# Nanobody variants against Cas2

The target was the CRISPR-associated endoribonuclease Cas2.

Target sequence: MILISYDIQDDKLRTKFSKYIKRFGHRLQYSVYEIDNSERILDNIITDINNNFMDKFSEADSVLIIKLSKTCDVIRMGYAIHEESDIVIV

Starting nanobody, numbered sequentially rather than by an antibody scheme: QLQLVESGGGLVQAGGSMRLSCAASGTSGIWIMGWHRQAPGKQRELVARIFGGEPYYDDSVKGRFTISRDNTKNTVYLQMNSLKVEDTAVYYCAAGLMLTSGDIFTFRKYWGQGTQVTVSS

A model of the two together, with the target as the first chain:
């Protein structure tokens, strides 16, 4: 599993980035996505961030990408954005 | 923390030339360096960037501007030739970082303070 978290201030840029990332996976909560563990997909995302998004980032903007093991546990609590998930925790 | 120190800029007559410099200090992991500009009442726009030795230019400056990078000094240069009044703007140095620690990738953007370039007719 690949986890992508971002903090992007500009609403239009944030929406553009979220629509791009949604092509590869599912939203866990606002600005946090789960992506399939594929090196090809990861390389494409890194390339696109550098070529198509970094030019528009402010100093307050960031993207974090984490490669998680296949055995990692995901625990979700509260009424997060559940319509994009198979699991709802109350 | 990354620091960007810009130099160059000033007043130049149309058709003239100017060279901007930007030195980056205080970090490793700089992947992209480049220049953006903001004219009065306009949005900041990409002028040129260099990534892995590959330059990219906005169409409005192709053939007139040349970006280069000295990796031993972590310094980016913008050689501006055949300057036009339309090139008048504040020019900002920018650096894109991708920090890698094992399976973790962090992307950050840093900006210089800007330097005024004024092209007179």

Nothing was measured in the laboratory; all structures and binding effects were computational predictions.

1. The first round tried I32S in CDR1, and predicted affinity increased. The binder's Ile32 had rested against target Asn50, whereas serine formed a hydrogen bond with it. A small hydroxyl group probably suited this helix's polar amide better than a hydrocarbon did. Although binder Phe105 lost contact with target Ile46, the variant became the running best.

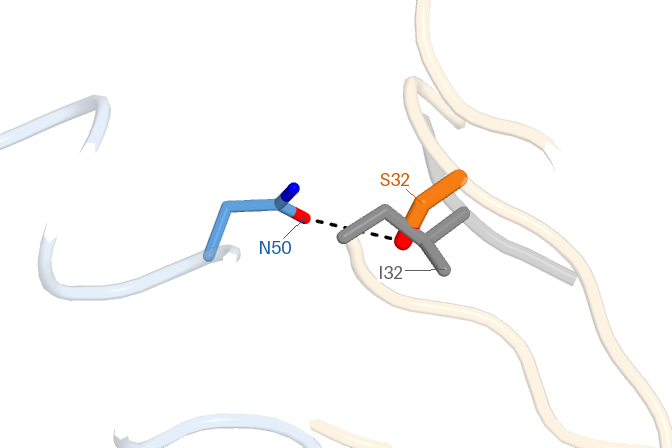
I32S beside target Asn50, with the old side chain in gray, the new one in orange and the target in blue. In every panel, a dashed line is a polar contact in that particular model; the description keeps to bonds found in a majority of the models.

2. The CDR3 combination D103E/F105N/F107V was disfavored by the calculation and dropped. All three positions kept their backbone hydrogen bonds to a target strand, at Lys67, Ile65 and Val63 respectively. However, binder Phe107 had lain against target Ile46, Ile49, Val63 and Ile65, while valine packed only against Met54. Packing against target Lys67 also disappeared. Poorer hydrophobic coverage was a plausible cause, though no single mutation could be blamed.

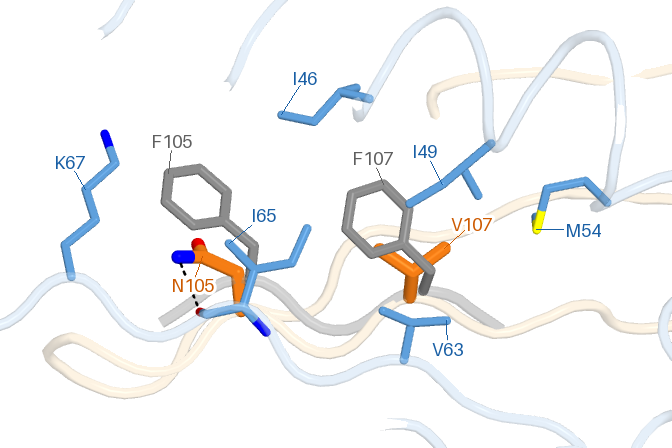
F107V and F105N with target Ile46, Ile49, Met54, Val63, Ile65 and Lys67.

3. D103G/K109Q, also in CDR3, was expected to hurt and was not kept. Glycine preserved the backbone bond to target Lys67 but gave up the packing there. Glutamine still touched target Met54 and Phe57, but lacked lysine's salt bridge to Asp55 and its hydrogen bond to the Met54 backbone. Either the lost charge pair or a more flexible loop could have mattered.

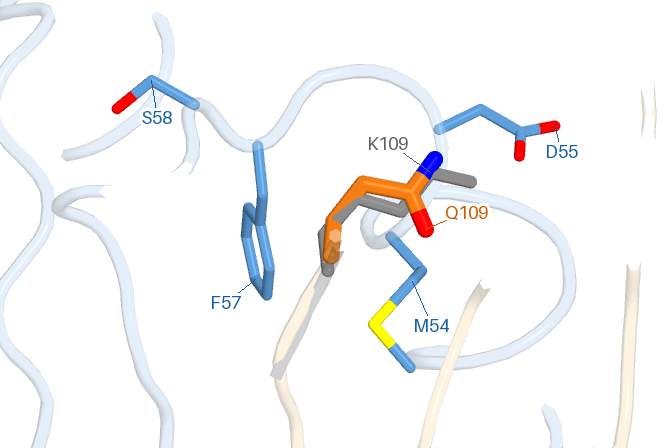
K109Q with target Met54, Asp55, Phe57 and Ser58.

4. With D103L alone, predicted affinity decreased, so the binder kept Asp103. Leucine made the same backbone bond and packing contact with target Lys67, leaving no obvious explanation. An acidic side chain may simply have been more comfortable near that lysine.

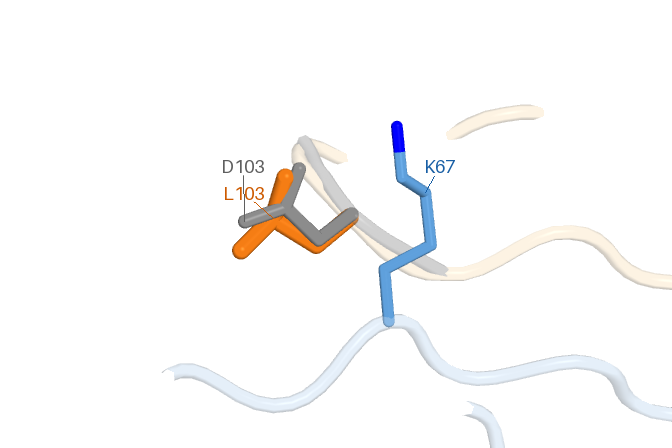
D103L beside target Lys67.

5. Next door, I104F was predicted to be harmful and was set aside. Both side chains leaned on target Ile66, so the contacts did not account for the difference. The aromatic ring may have been too bulky for that part of the strand.

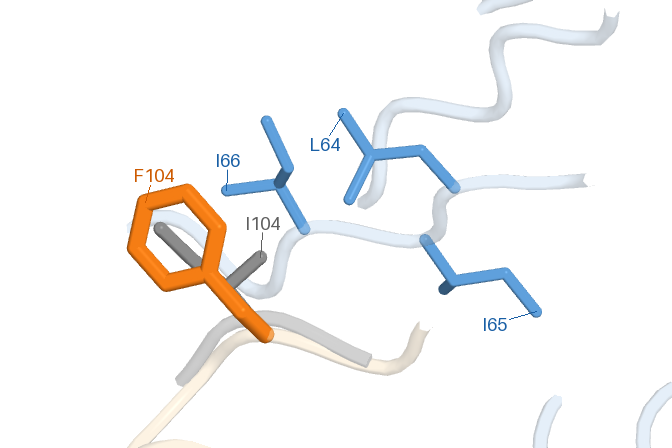
I104F with target Leu64, Ile65 and Ile66.

6. F105I/K109L was predicted to be severely damaging, and the running best stood. Binder Phe105 had contacted target Ile65 and Lys67, while binder Lys109 had engaged Met54, Asp55 and Phe57. The variant could not be placed reliably on the target, so its contacts were unknown, and this round could not separate the two mutations.

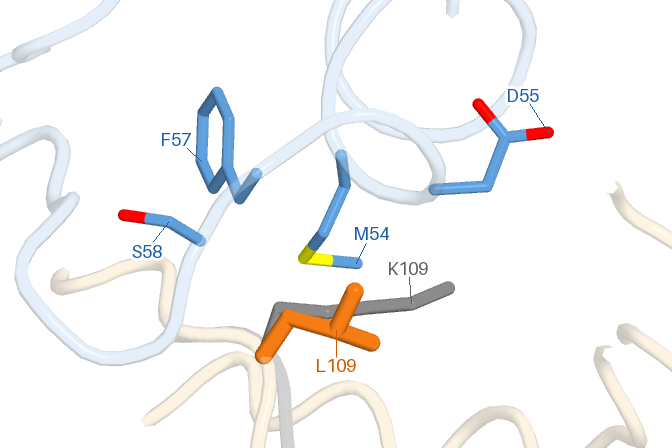
K109L with target Met54, Asp55, Phe57 and Ser58.

7. I104V was predicted to be harmless, with essentially no change. Valine maintained the contact with target Ile66, suggesting that this position accepted a smaller branched side chain more readily than a ring. With nothing gained, the binder retained Ile104.

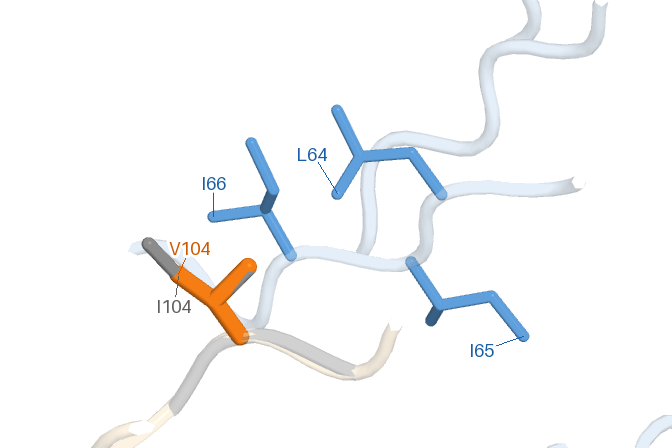
I104V with target Leu64, Ile65 and Ile66.

8. F105I on its own was favored by the calculation and joined I32S in the running best. Isoleucine kept the backbone bond to target Ile65 but lost the ring's packing against Ile65 and Lys67, so the contacts did not explain the gain. The result did suggest that the damage in round 6 came from K109L or from the pairing.

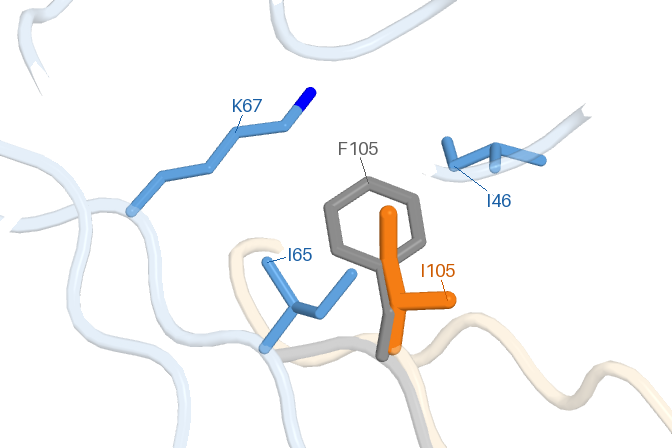
F105I with target Ile46, Ile65 and Lys67.

9. In CDR2, R49A lowered predicted affinity and was rejected. Binder Arg49 had lain against target Asp55 and formed a salt bridge with it, while alanine made no lasting contact. Binder Phe51 also lost its contact with target Asn50, and binder Lys109 its bond to the target Met54 backbone. A long, positive side chain appeared valuable here.

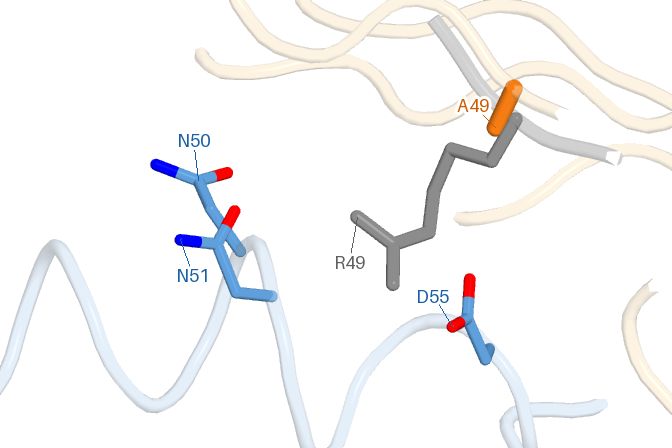
R49A with target Asn50, Asn51 and Asp55.

10. I105V/K109T/Y110K in CDR3 was disfavored, leaving the running best unchanged. Valine kept the backbone bond to target Ile65. Threonine still bonded to the target Met54 backbone, but lost the Asp55 salt bridge and the packing against Met54 and Phe57. Binder Lys110 gained a salt bridge to target Glu59, which tyrosine had only grazed, yet this apparently did not offset the losses.

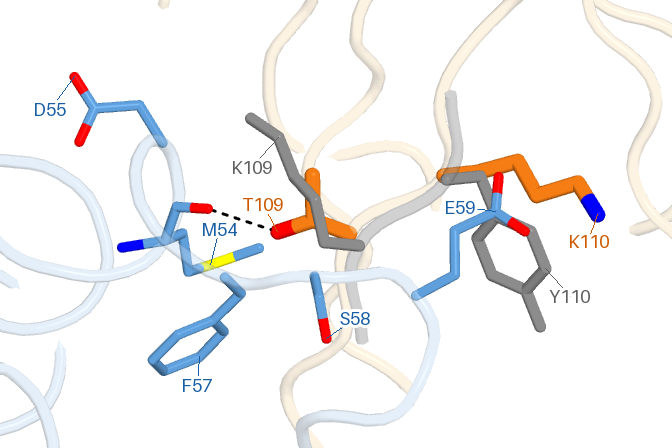
K109T and Y110K with target Met54, Asp55, Phe57, Ser58 and Glu59.

11. After R108K/K109L, predicted affinity decreased sharply, and the pair was discarded. Binder Arg108 had bonded to the backbone of target Glu59 and touched Ser62, while binder Lys109 had paired with target Asp55. No trustworthy arrangement emerged for the new complex. Both variants containing K109L had now fared very badly, which cast suspicion on that mutation without isolating it.

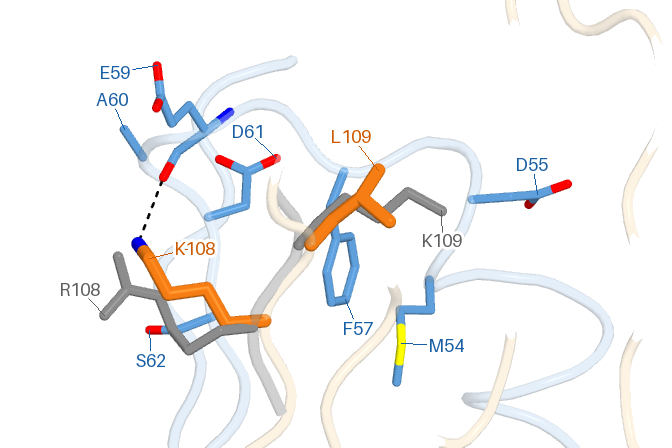
K109L and R108K with target Met54, Asp55, Phe57, Glu59 and Ser62.

12. W31I/F51Y, spanning CDR1 and CDR2, was predicted to be highly advantageous and gave the new running best. Isoleucine touched target Asn50 as tryptophan had. Tyrosine preserved phenylalanine's packing against target Asn50 and Asn51 and added a hydrogen bond to Asn50. A ring bearing a hydroxyl plausibly suited this polar stretch of helix, although the smaller side chain at binder position 31 may also have contributed.

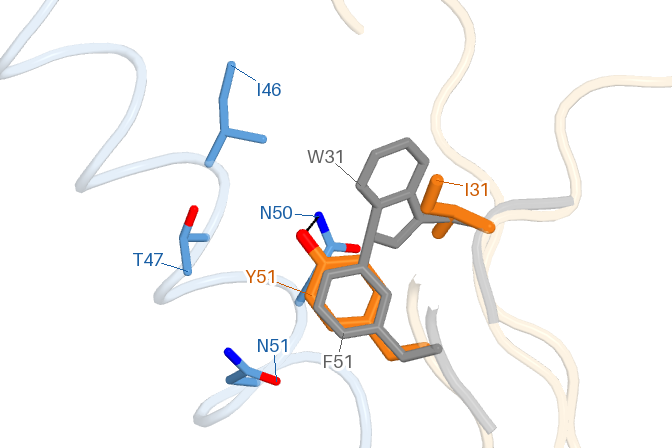
F51Y and W31I with target Ile46, Thr47, Asn50 and Asn51.

13. I104V returned on this new background and was predicted to be tolerated, with no real change. Valine contacted target Leu64 as well as Ile66, but the added contact brought no evident benefit, and isoleucine stayed.

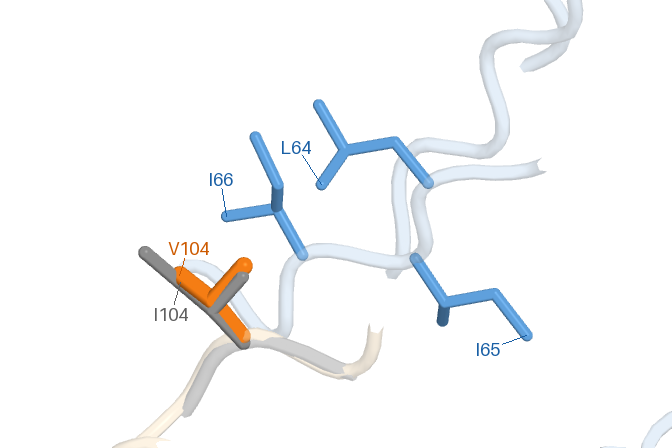
I104V beside target Leu64, Ile65 and Ile66.

14. Y51T/G96Y was strongly disfavored by the calculation and went no further. It removed the CDR2 ring that had covered target Asn50 and Asn51, and put a large ring in CDR3 where glycine had just brushed target Met54. Lost packing and crowding were both possible, but the modelled complex was too uncertain to show either.

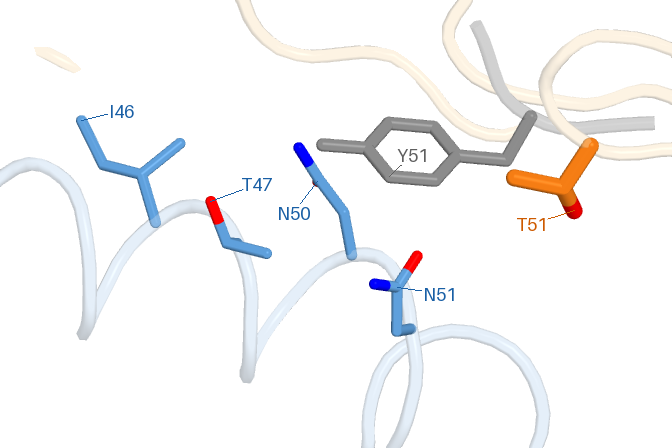
Y51T with target Ile46, Thr47, Asn50 and Asn51.

15. G52R/L97V/F107L was expected to help, and all three mutations entered the running best. In CDR2, arginine formed a salt bridge with target Asp43, where glycine had made no consistent contact. Binder position 97 remained at the fringe of target Met54. Leucine at binder position 107 lost target Ile65 but still covered Ile46, Ile49, Met54 and Val63, much more than valine had in round 2. Binder Tyr51 gained a hydrogen bond to target Thr47, while binder Lys109 lost its bond to the Met54 backbone. The new salt bridge was an appealing explanation, but it was not tested alone.

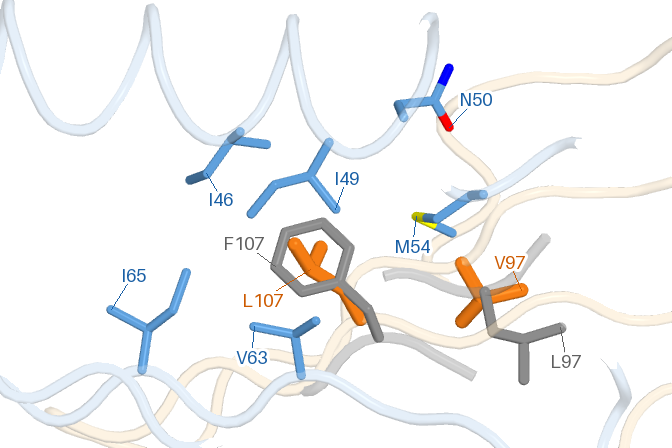
F107L and L97V with target Ile46, Ile49, Asn50, Met54, Val63 and Ile65.

16. Y51T/V97F/R108I brought a large decrease in predicted affinity and was not adopted. Threonine formed hydrogen bonds to target Asn50 and Asn51, but lost tyrosine's contacts with Thr47 and its packing against Asn50. Phenylalanine scarcely reached target Met54. Isoleucine still touched target Ser62 but lacked arginine's bond to the Glu59 backbone, and binder Trp111 lost its hydrogen bonds to target Phe57 and Glu59. Losses at both the helix and the loop may have outweighed the new bonds.

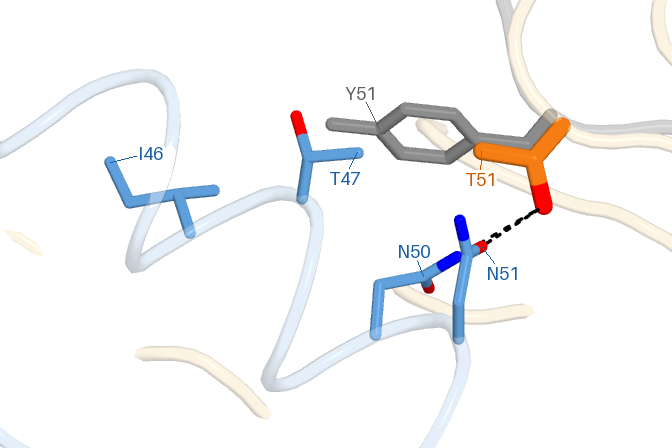
Y51T beside target Ile46, Thr47, Asn50 and Asn51.

The best design overall came from round 15. It carried W31I/I32S/F51Y/G52R/L97V/F105I/F107L, had a confidently modelled interface, and was strongly favored over the start.

Final sequence: QLQLVESGGGLVQAGGSMRLSCAASGTSGIISMGWHRQAPGKQRELVARIYRGEPYYDDSVKGRFTISRDNTKNTVYLQMNSLKVEDTAVYYCAAGVMLTSGDIITLRKYWGQGTQVTVSS

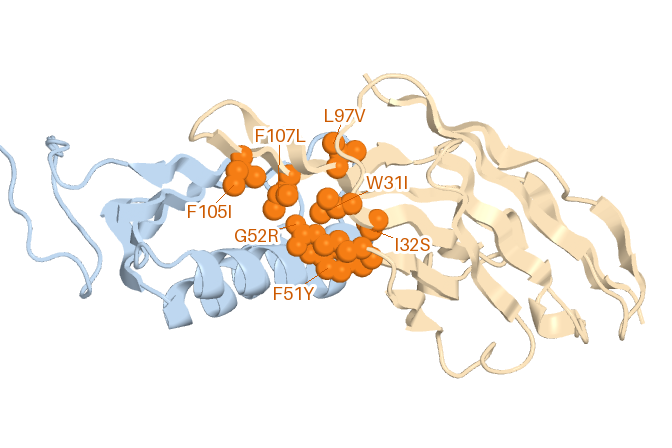
The whole final complex, with the target in pale blue, the binder in pale orange and side chains that differ from the start as orange spheres.

Against Cas2, the predictions favored a binder whose CDR3 paired its backbone with the target strand through positions 103, 105 and 107. The preferred side chains were aspartate at 103, isoleucine at 105, and isoleucine or valine at 104. Position 107 appeared to need a hydrophobic residue large enough to reach target Ile46, Ile49 and Val63, such as leucine or phenylalanine.

Along the target helix, the favored designs offered hydroxyl groups from binder Ser32 and Tyr51 to target Asn50 and Thr47. They also matched the target's acids, with binder Arg52 facing Asp43 and binder Arg49 and Lys109 facing Asp55. Binder Arg108 and framework Trp111 held the target loop around Phe57 and Glu59. Support for binder positions 51, 52, 107, 108 and 109 came only from combined mutations, and Trp111 was never varied.

The calculations argued against alanine at binder position 49, leucine at 103 and phenylalanine at 104. They also disfavored every combination that replaced the binder's Arg108 or Lys109, or exchanged its Tyr51 for threonine.